# Mutational analysis of a nanobody designed against a MoaD/ThiS family protein

The target was a bacterial protein of the MoaD/ThiS family, whose members are small, ubiquitin-like sulfur carriers. Its site consisted of a strand edge, the adjoining loop and one face of a helix. All structures and outcomes described here were computed by a predictive model, and real binding may differ.

Target sequence: MDITLKFTAQIKDVVGKASDTVTANDGTNLQQLLTNLGGIYGERFKAILFDEKGAYRHSNLIVINQSQVNYEDNVTLADGMEITLMSPISGG

Starting nanobody: QVQLVESGGGLVQAGGSLRLSCAASGIDFDDALMAWYRQDPGKQRALVARIFGNILSQYDDSVKGRFTISRDNAKNTVHLQMNSLKPEDTAVYYCNAYDDELGANYWGQGTQVTVSS

Structure prediction before any mutation:
Amino acid sequence: MDITLKFTAQIKDVVGKASDTVTANDGTNLQQLLTNLGGIYGERFKAILFDEKGAYRHSNLIVINQSQVNYEDNVTLADGMEITLMSPISGG
Amino acid sequence: QVQLVESGGGLVQAGGSLRLSCAASGIDFDDALMAWYRQDPGKQRALVARIFGNILSQYDDSVKGRFTISRDNAKNTVHLQMNSLKPEDTAVYYCNAYDDELGANYWGQGTQVTVSS
């Protein structure tokens, strides 16, 4: 299934683009997607989304098809979903 | 010592198929970002497809729907199934592994794919 990713603020700067597309196996859930995106985009991306113990940083908002979702709900993904990751604005 | 060995290249007619294989050793295969790149004649090396774990993959737009990247963790191999081949797909194809912990890229020697019209 194909997932469209959108990035804002610090996440966009680390990824180097405002949007991207990934292909995920059928049955992939939100948490699996986000943790495995760290292997695609690298350690700086991981550090924005997760702390050193792998816990999700809730300062980053997740929007699926214009509806905000919680990381803990671990929604099942579907083909054609658009997922926006919104990091907090940093002063740095 | 990291080694990547590609195989499966060759000459094929347009519309045909090839399956490339890359055997990896000396790397933590489960945690590596594995990829196929190609170098067109007279051009720079470009990403074709990459895969992390058995879950996420990405494709260049020119090959999406025609090529499939996959991995076999039991054999430490990554594959590129190339269908509906076009003359524009003619290139040397390279296996790549990226180890983010070390910040290191590893490359195979490449395998030639030639698609005749």

Residues are numbered sequentially along each chain, without an antibody numbering scheme. In the starting design, CDR2 ran along target residues Asp20 to Asn25 and reached the helix between target Leu33 and Ile40, while CDR3 met the helix end at Gly42 and Glu43. All mutations were in the nanobody, and each trial was compared with the current lead, the best design up to that point.

## 1. Positions 32, 54, 100 and 101

Ala32→Met/Asn54→Glu/Asp100→Asn/Glu101→Lys was predicted to improve binding. Asp100 had rested against target Gly42 and Glu43 and hydrogen-bonded to the Glu43 backbone, which placed like charges close together. Neutral Asn100 bonded instead to the backbone of target Gly39, and Lys101 grazed Glu43. Relief of charge repulsion was a plausible cause, although no mutation was tested alone. Glu54 preserved the backbone hydrogen bond with target Asn25, and Met32 made no stable contact. This variant became the current lead.

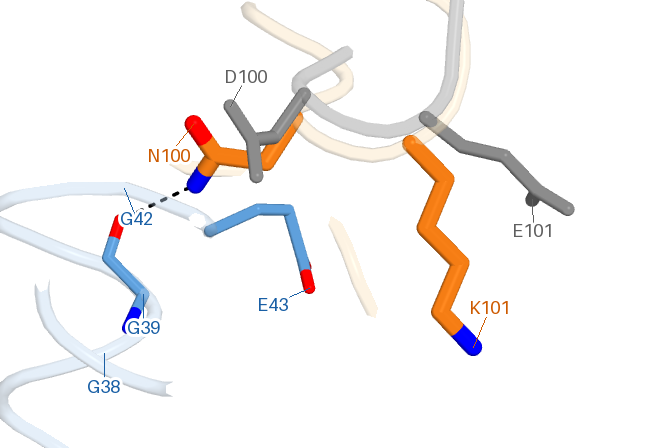
Asp100→Asn and Glu101→Lys near target Gly39, Gly42 and Glu43, with old side chains in gray, new ones in orange and target residues in blue. Each close-up shows one of several predicted models, with close polar atoms joined by dashes; the text goes by what most predictions agree on, which may be fewer bonds.

## 2. Positions 52, 57 and 100

Phe52→Trp/Ser57→Thr/Asn100→Asp was far inferior by the score, and the model could not place it reliably. Phe52 had lain against target Asn36, Gly39 and Ile40, where a larger ring may have fitted poorly. Thr57 added a branch where the backbone paired with target Thr23, and Asp100 restored the acid near target Glu43.

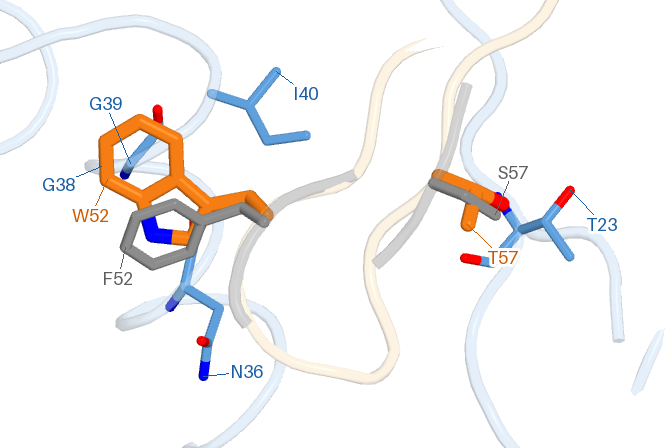
Phe52→Trp and Ser57→Thr, laid onto the earlier pose, with target Thr23, Asn36, Gly39 and Ile40.

## 3. Positions 52, 58 and 100

By the model, Phe52→Tyr/Gln58→Gly/Asn100→Lys was much less likely to bind. No dependable pose emerged. Gln58 had hydrogen-bonded to target Asp20 and the Thr21 backbone while resting on Val22, and glycine has no side chain for this role. The changes facing the helix may also have contributed.

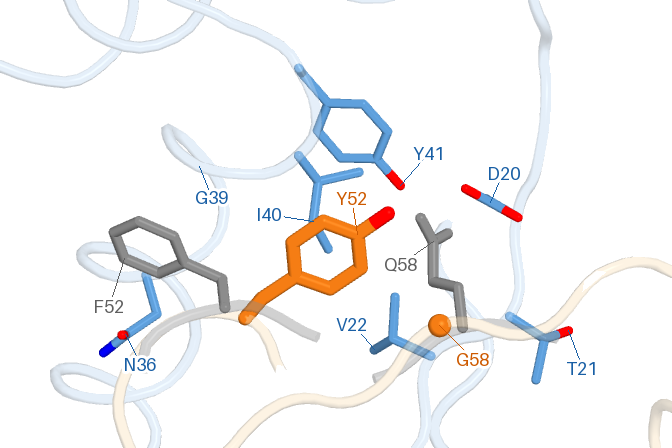
Phe52→Tyr and Gln58→Gly beside target Asp20, Thr21, Val22 and Ile40.

## 4. Positions 33, 52 and 55

Leu33→Phe/Phe52→Ile/Ile55→Arg underperformed severely in silico, leaving the binding mode uncertain. Nanobody Leu33 and Phe52 had both touched target Ile40, so exchanging their aliphatic and aromatic shapes may have spoiled a shared fit. Arg55 also introduced a long, charged side chain where isoleucine had met target Thr28.

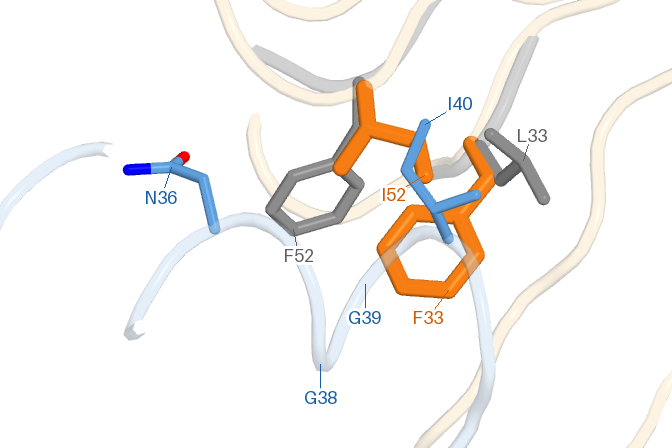
Phe52→Ile and Leu33→Phe, laid onto the earlier pose, near target Asn36, Gly39 and Ile40.

## 5. Positions 52, 57 and 58

Phe52→Thr/Ser57→Leu/Gln58→Trp was predicted to weaken binding greatly, and its position on the target was unresolved. Threonine offered much less surface than phenylalanine for covering the target helix. Along the strand, Leu57 added bulk beside target Thr23, and tryptophan was unlikely to reproduce the glutamine's bonds to target Asp20 and Thr21.

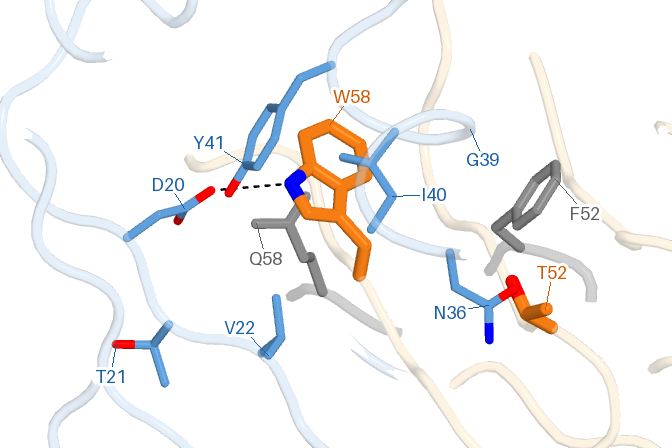
Gln58→Trp and Phe52→Thr with target Asp20, Thr21, Val22, Gly39 and Ile40.

## 6. Positions 52, 59 and 100

The score placed Phe52→Ile/Tyr59→His/Asn100→Leu far below the current lead. Without a reliable pose, only the old contacts offered clues. Isoleucine lacked the flat ring that had covered target Gly39, and the leucine side chain could not replace the Asn100 hydrogen bond to that residue's backbone. Tyr59 had only brushed target Thr23.

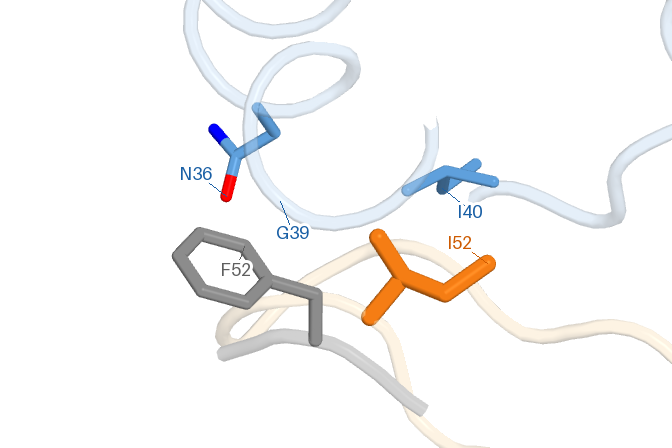
Phe52→Ile beside target Asn36, Gly39 and Ile40.

## 7. Positions 34, 56 and 58

Met34→Ile/Leu56→Val/Gln58→Asn was predicted to impair binding substantially. Leu56 had reached between strand and helix to target Ala24, Leu33, Asn36 and Leu37. The shorter valine lost Ala24 and Leu37, touching Val22 and Ile40 instead. Asn58 retained target Asp20 and Val22 but lost the bond to the Thr21 backbone, suggesting that side-chain reach mattered at one or both positions.

Elsewhere, Asn100 switched its hydrogen bond from target Gly39 to Glu43, while Arg50 and Ile55 gained contact with target Ile40 and Asn36, respectively. Residue 34 stayed outside the interface.

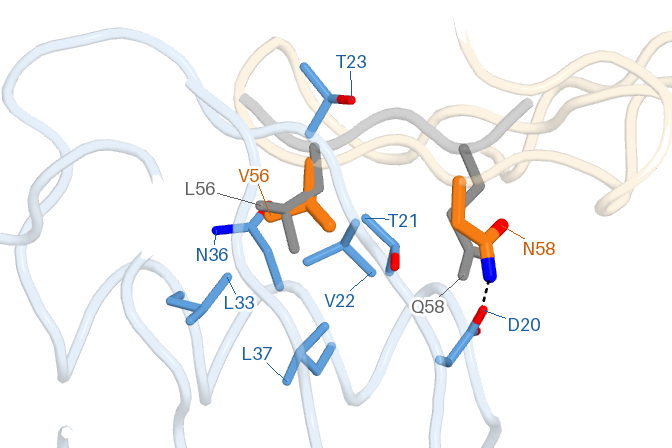
Leu56→Val and Gln58→Asn among target Asp20, Thr21, Val22, Leu33 and Leu37.

## 8. Positions 33, 57, 59 and 100

Leu33→Phe/Ser57→Phe/Tyr59→Arg/Asn100→Gln proved markedly inferior by the score and had no well-defined placement. Aromatic rings may have crowded target Ile40 or disturbed the backbone pairing at target Thr23. Gln100 kept an amide, but its extra length could have misaligned the bond to target Gly39.

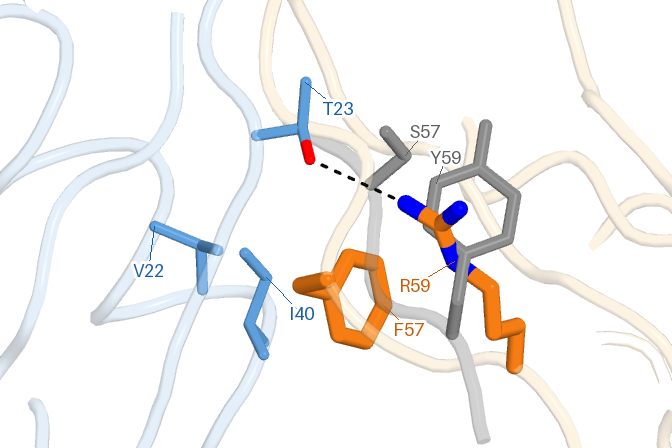
Ser57→Phe and Tyr59→Arg near target Val22, Thr23 and Ile40.

## 9. Positions 33, 52, 55 and 58

Leu33→Thr/Phe52→Gln/Ile55→Tyr/Gln58→His was far less likely to bind, according to the model, which did not settle on a pose. Polar residues replaced the hydrophobic cover over target Ile40. Rings also appeared at position 55, beside target Thr28, and at position 58, where a flexible amide had served target Asp20 and Thr21. Any of these changes could have been responsible.

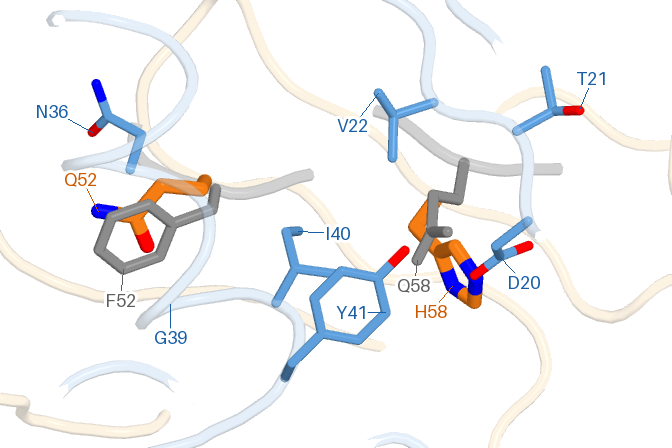
Gln58→His and Phe52→Gln with target Asp20, Thr21, Asn36 and Ile40.

## 10. Positions 54, 55 and 59

In silico, Glu54→Thr/Ile55→Tyr/Tyr59→Gly underperformed by a wide margin and could not be positioned with confidence. Residues 54 and 55 had engaged target Asn25 through backbone hydrogen bonds. These can in principle survive substitution, so the loss may have reflected tyrosine's bulk or a change in CDR2 conformation, which glycine could have loosened.

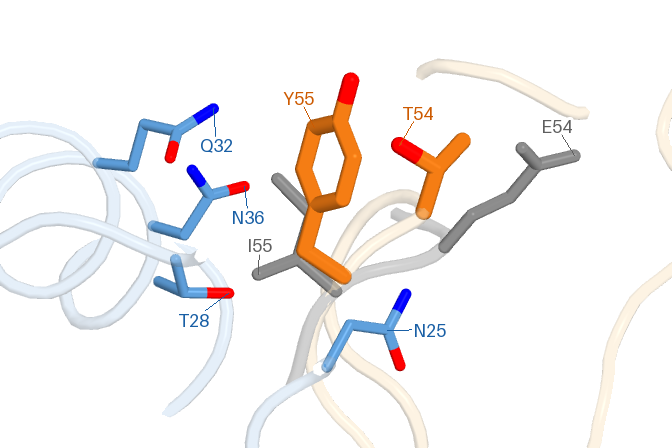
Ile55→Tyr and Glu54→Thr, laid onto the earlier pose, near target Asn25, Thr28, Gln32 and Asn36.

## 11. Positions 98, 103 and 105

Tyr98→Arg/Gly103→Glu/Asn105→Asp was predicted to strengthen binding. None of these CDR3 positions made stable contact with the target before or after mutation, so direct interactions did not explain the gain. Asn100 newly rested against target Gly42, and Lys101 now lay against Glu43, consistent with a small adjustment of the loop. This variant became the current lead, retaining the mutations from trial 1.

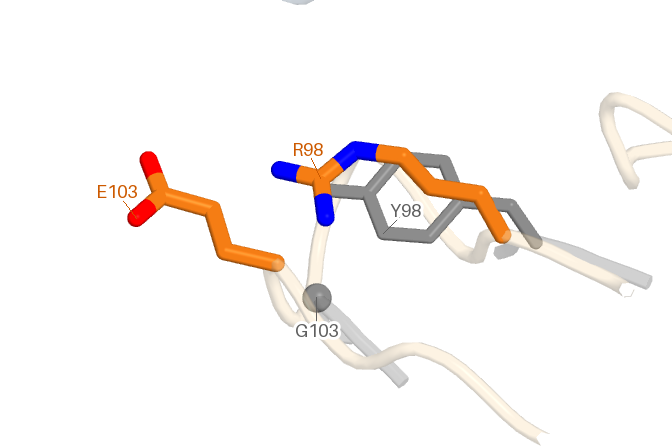
Tyr98→Arg and Gly103→Glu, with no target residue close enough to be drawn.

## 12. Positions 52, 55, 57 and 101

Phe52→Asn/Ile55→Leu/Ser57→Gln/Lys101→Tyr was inferior by the score, although much of the interface persisted. Asn52 hydrogen-bonded to the side chain and backbone of target Asn36 and still touched Gly39 and Ile40. Leu55 and Gln57 preserved the backbone pairing, with Leu55 also contacting target Asn25, Thr28, Gln32 and Asn36. Gln58 gained contact with target Ile40, and Tyr101 stayed against target Glu43. The added contacts may not have compensated for losing the aromatic surface at 52 or the positive charge at 101.

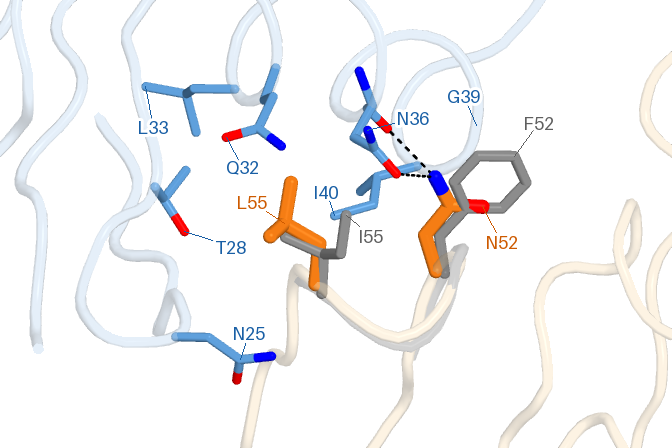
Ile55→Leu and Phe52→Asn with target Asn25, Thr28, Gln32, Asn36 and Ile40.

## 13. Positions 53, 56 and 100

For Gly53→Ser/Leu56→Tyr/Asn100→Gly, the model predicted greatly impaired binding and gave no trustworthy pose. Leu56 had occupied the largely hydrophobic pocket formed by target Ala24, Leu33, Asn36, Leu37 and Ile40, which may not have accommodated a large ring with a hydroxyl. Gly100 removed the amide that had sat by target Gly39 and Gly42. Gly53 had made no stable contact.

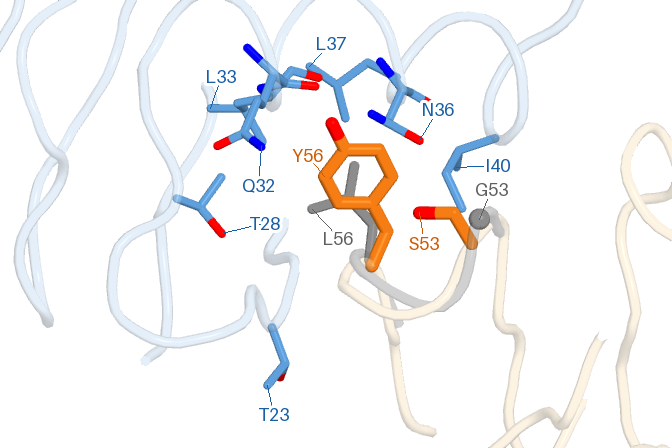
Leu56→Tyr and Gly53→Ser, laid onto the earlier pose, near target Leu33, Asn36, Leu37 and Ile40.

## 14. Positions 52, 53, 57 and 59

Phe52→Ser/Gly53→Arg/Ser57→Ile/Tyr59→Pro was considerably less likely to bind, by the model, and its orientation was indeterminate. Serine removed most of the surface that had met target Asn36, Gly39 and Ile40. Replacing a glycine and introducing a proline also restricted the CDR2 backbone, possibly disrupting the pairing of residue 57 with target Thr23.

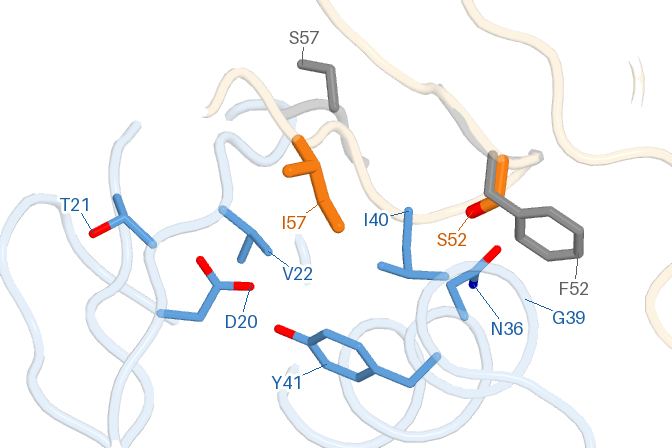
Ser57→Ile and Phe52→Ser, laid onto the earlier pose, with target Val22, Asn36, Gly39 and Ile40.

## 15. Positions 33, 50, 52 and 56

Binding was predicted to weaken sharply with Leu33→Phe/Arg50→Thr/Phe52→Tyr/Leu56→Pro, for which no credible complex was obtained. All four original residues had bordered target Ile40, though Arg50 only lightly. Proline was probably especially disruptive, since it lacks both leucine's reach and the backbone NH used in regular strand pairing, but its effect was not isolated.

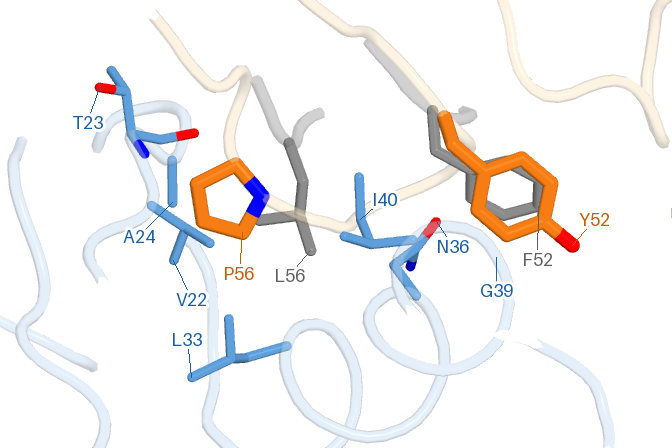
Leu56→Pro and Phe52→Tyr, laid onto the earlier pose, among target Ala24, Leu33, Asn36 and Ile40.

## 16. Positions 55, 56, 58 and 59

Ile55→Tyr/Leu56→Thr/Gln58→Phe/Tyr59→Gln underperformed heavily in silico. CDR2 appeared to slip by one residue: Tyr55 took over much of the pocket, meeting target Val22, Ala24, Thr28, Leu33 and Asn36, while Thr56 replaced Ser57 as the backbone partner of target Thr23. The bonds from residues 54 and 55 to target Asn25 disappeared, and Phe58 made no stable contact. Gln59 grazed target Lys17, which also lay close to the like-charged Arg50. Filling the pocket apparently could not offset the altered register.

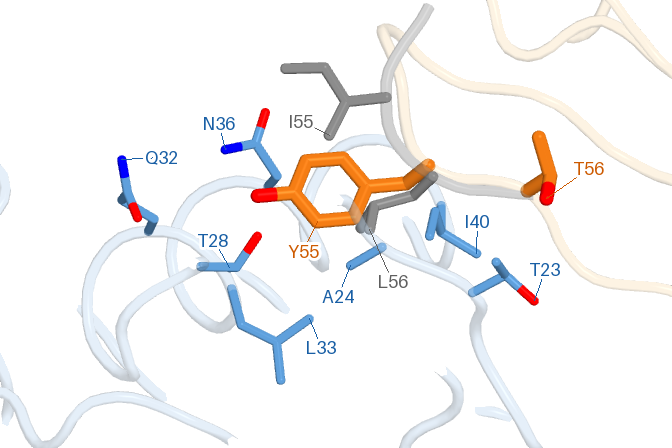
Ile55→Tyr and Leu56→Thr, with the old binder laid onto the new pose, beside target Thr23, Ala24, Leu33 and Asn36.

## The final design and the requirements of the site

The best design came from trial 11 and carried Ala32→Met/Asn54→Glu/Tyr98→Arg/Asp100→Asn/Glu101→Lys/Gly103→Glu/Asn105→Asp. It was far superior to the starting nanobody by the score, although its predicted interface was only moderately confident.

Final nanobody: QVQLVESGGGLVQAGGSLRLSCAASGIDFDDMLMAWYRQDPGKQRALVARIFGEILSQYDDSVKGRFTISRDNAKNTVHLQMNSLKPEDTAVYYCNARDNKLEADYWGQGTQVTVSS

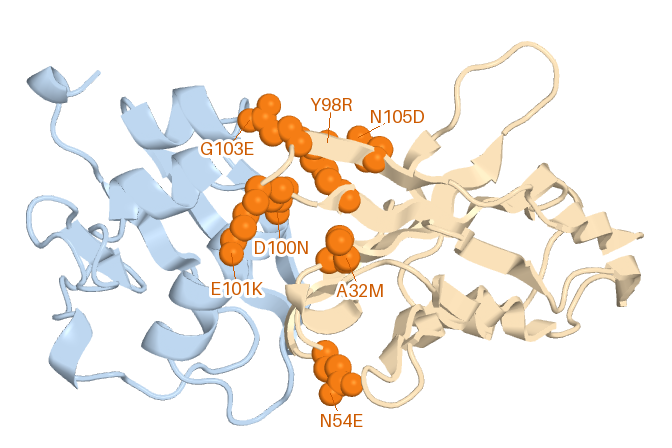
The final complex, with the target in pale blue, the nanobody in pale orange and side chains that differ from the start as orange spheres.

The predictions favored a CDR2 held in register with the target strand, with residues 54 and 55 bonded to target Asn25 and Ser57 paired with target Thr23. They favored a leucine at 56 for the pocket between strand and helix, and hydrophobic cover for target Ile40 from nanobody Phe52 and Leu33. At 58, glutamine had the length and polarity to reach target Asp20 and Thr21, while framework Lys64 formed a salt bridge with target Asp2. Near target Glu43, the preferred designs carried a neutral amide at 100 and a positive charge at 101.

The predictions argued against acidic residues at those two positions, against shortening or enlarging Leu56, and against bulky or backbone-altering substitutions along the paired strand. Every variant that changed Phe52 or any of residues 55 to 58 was inferior by the score, whereas both gains left them intact and included changes in CDR3. Because mutations were always combined, these preferences remained inferences about individual positions.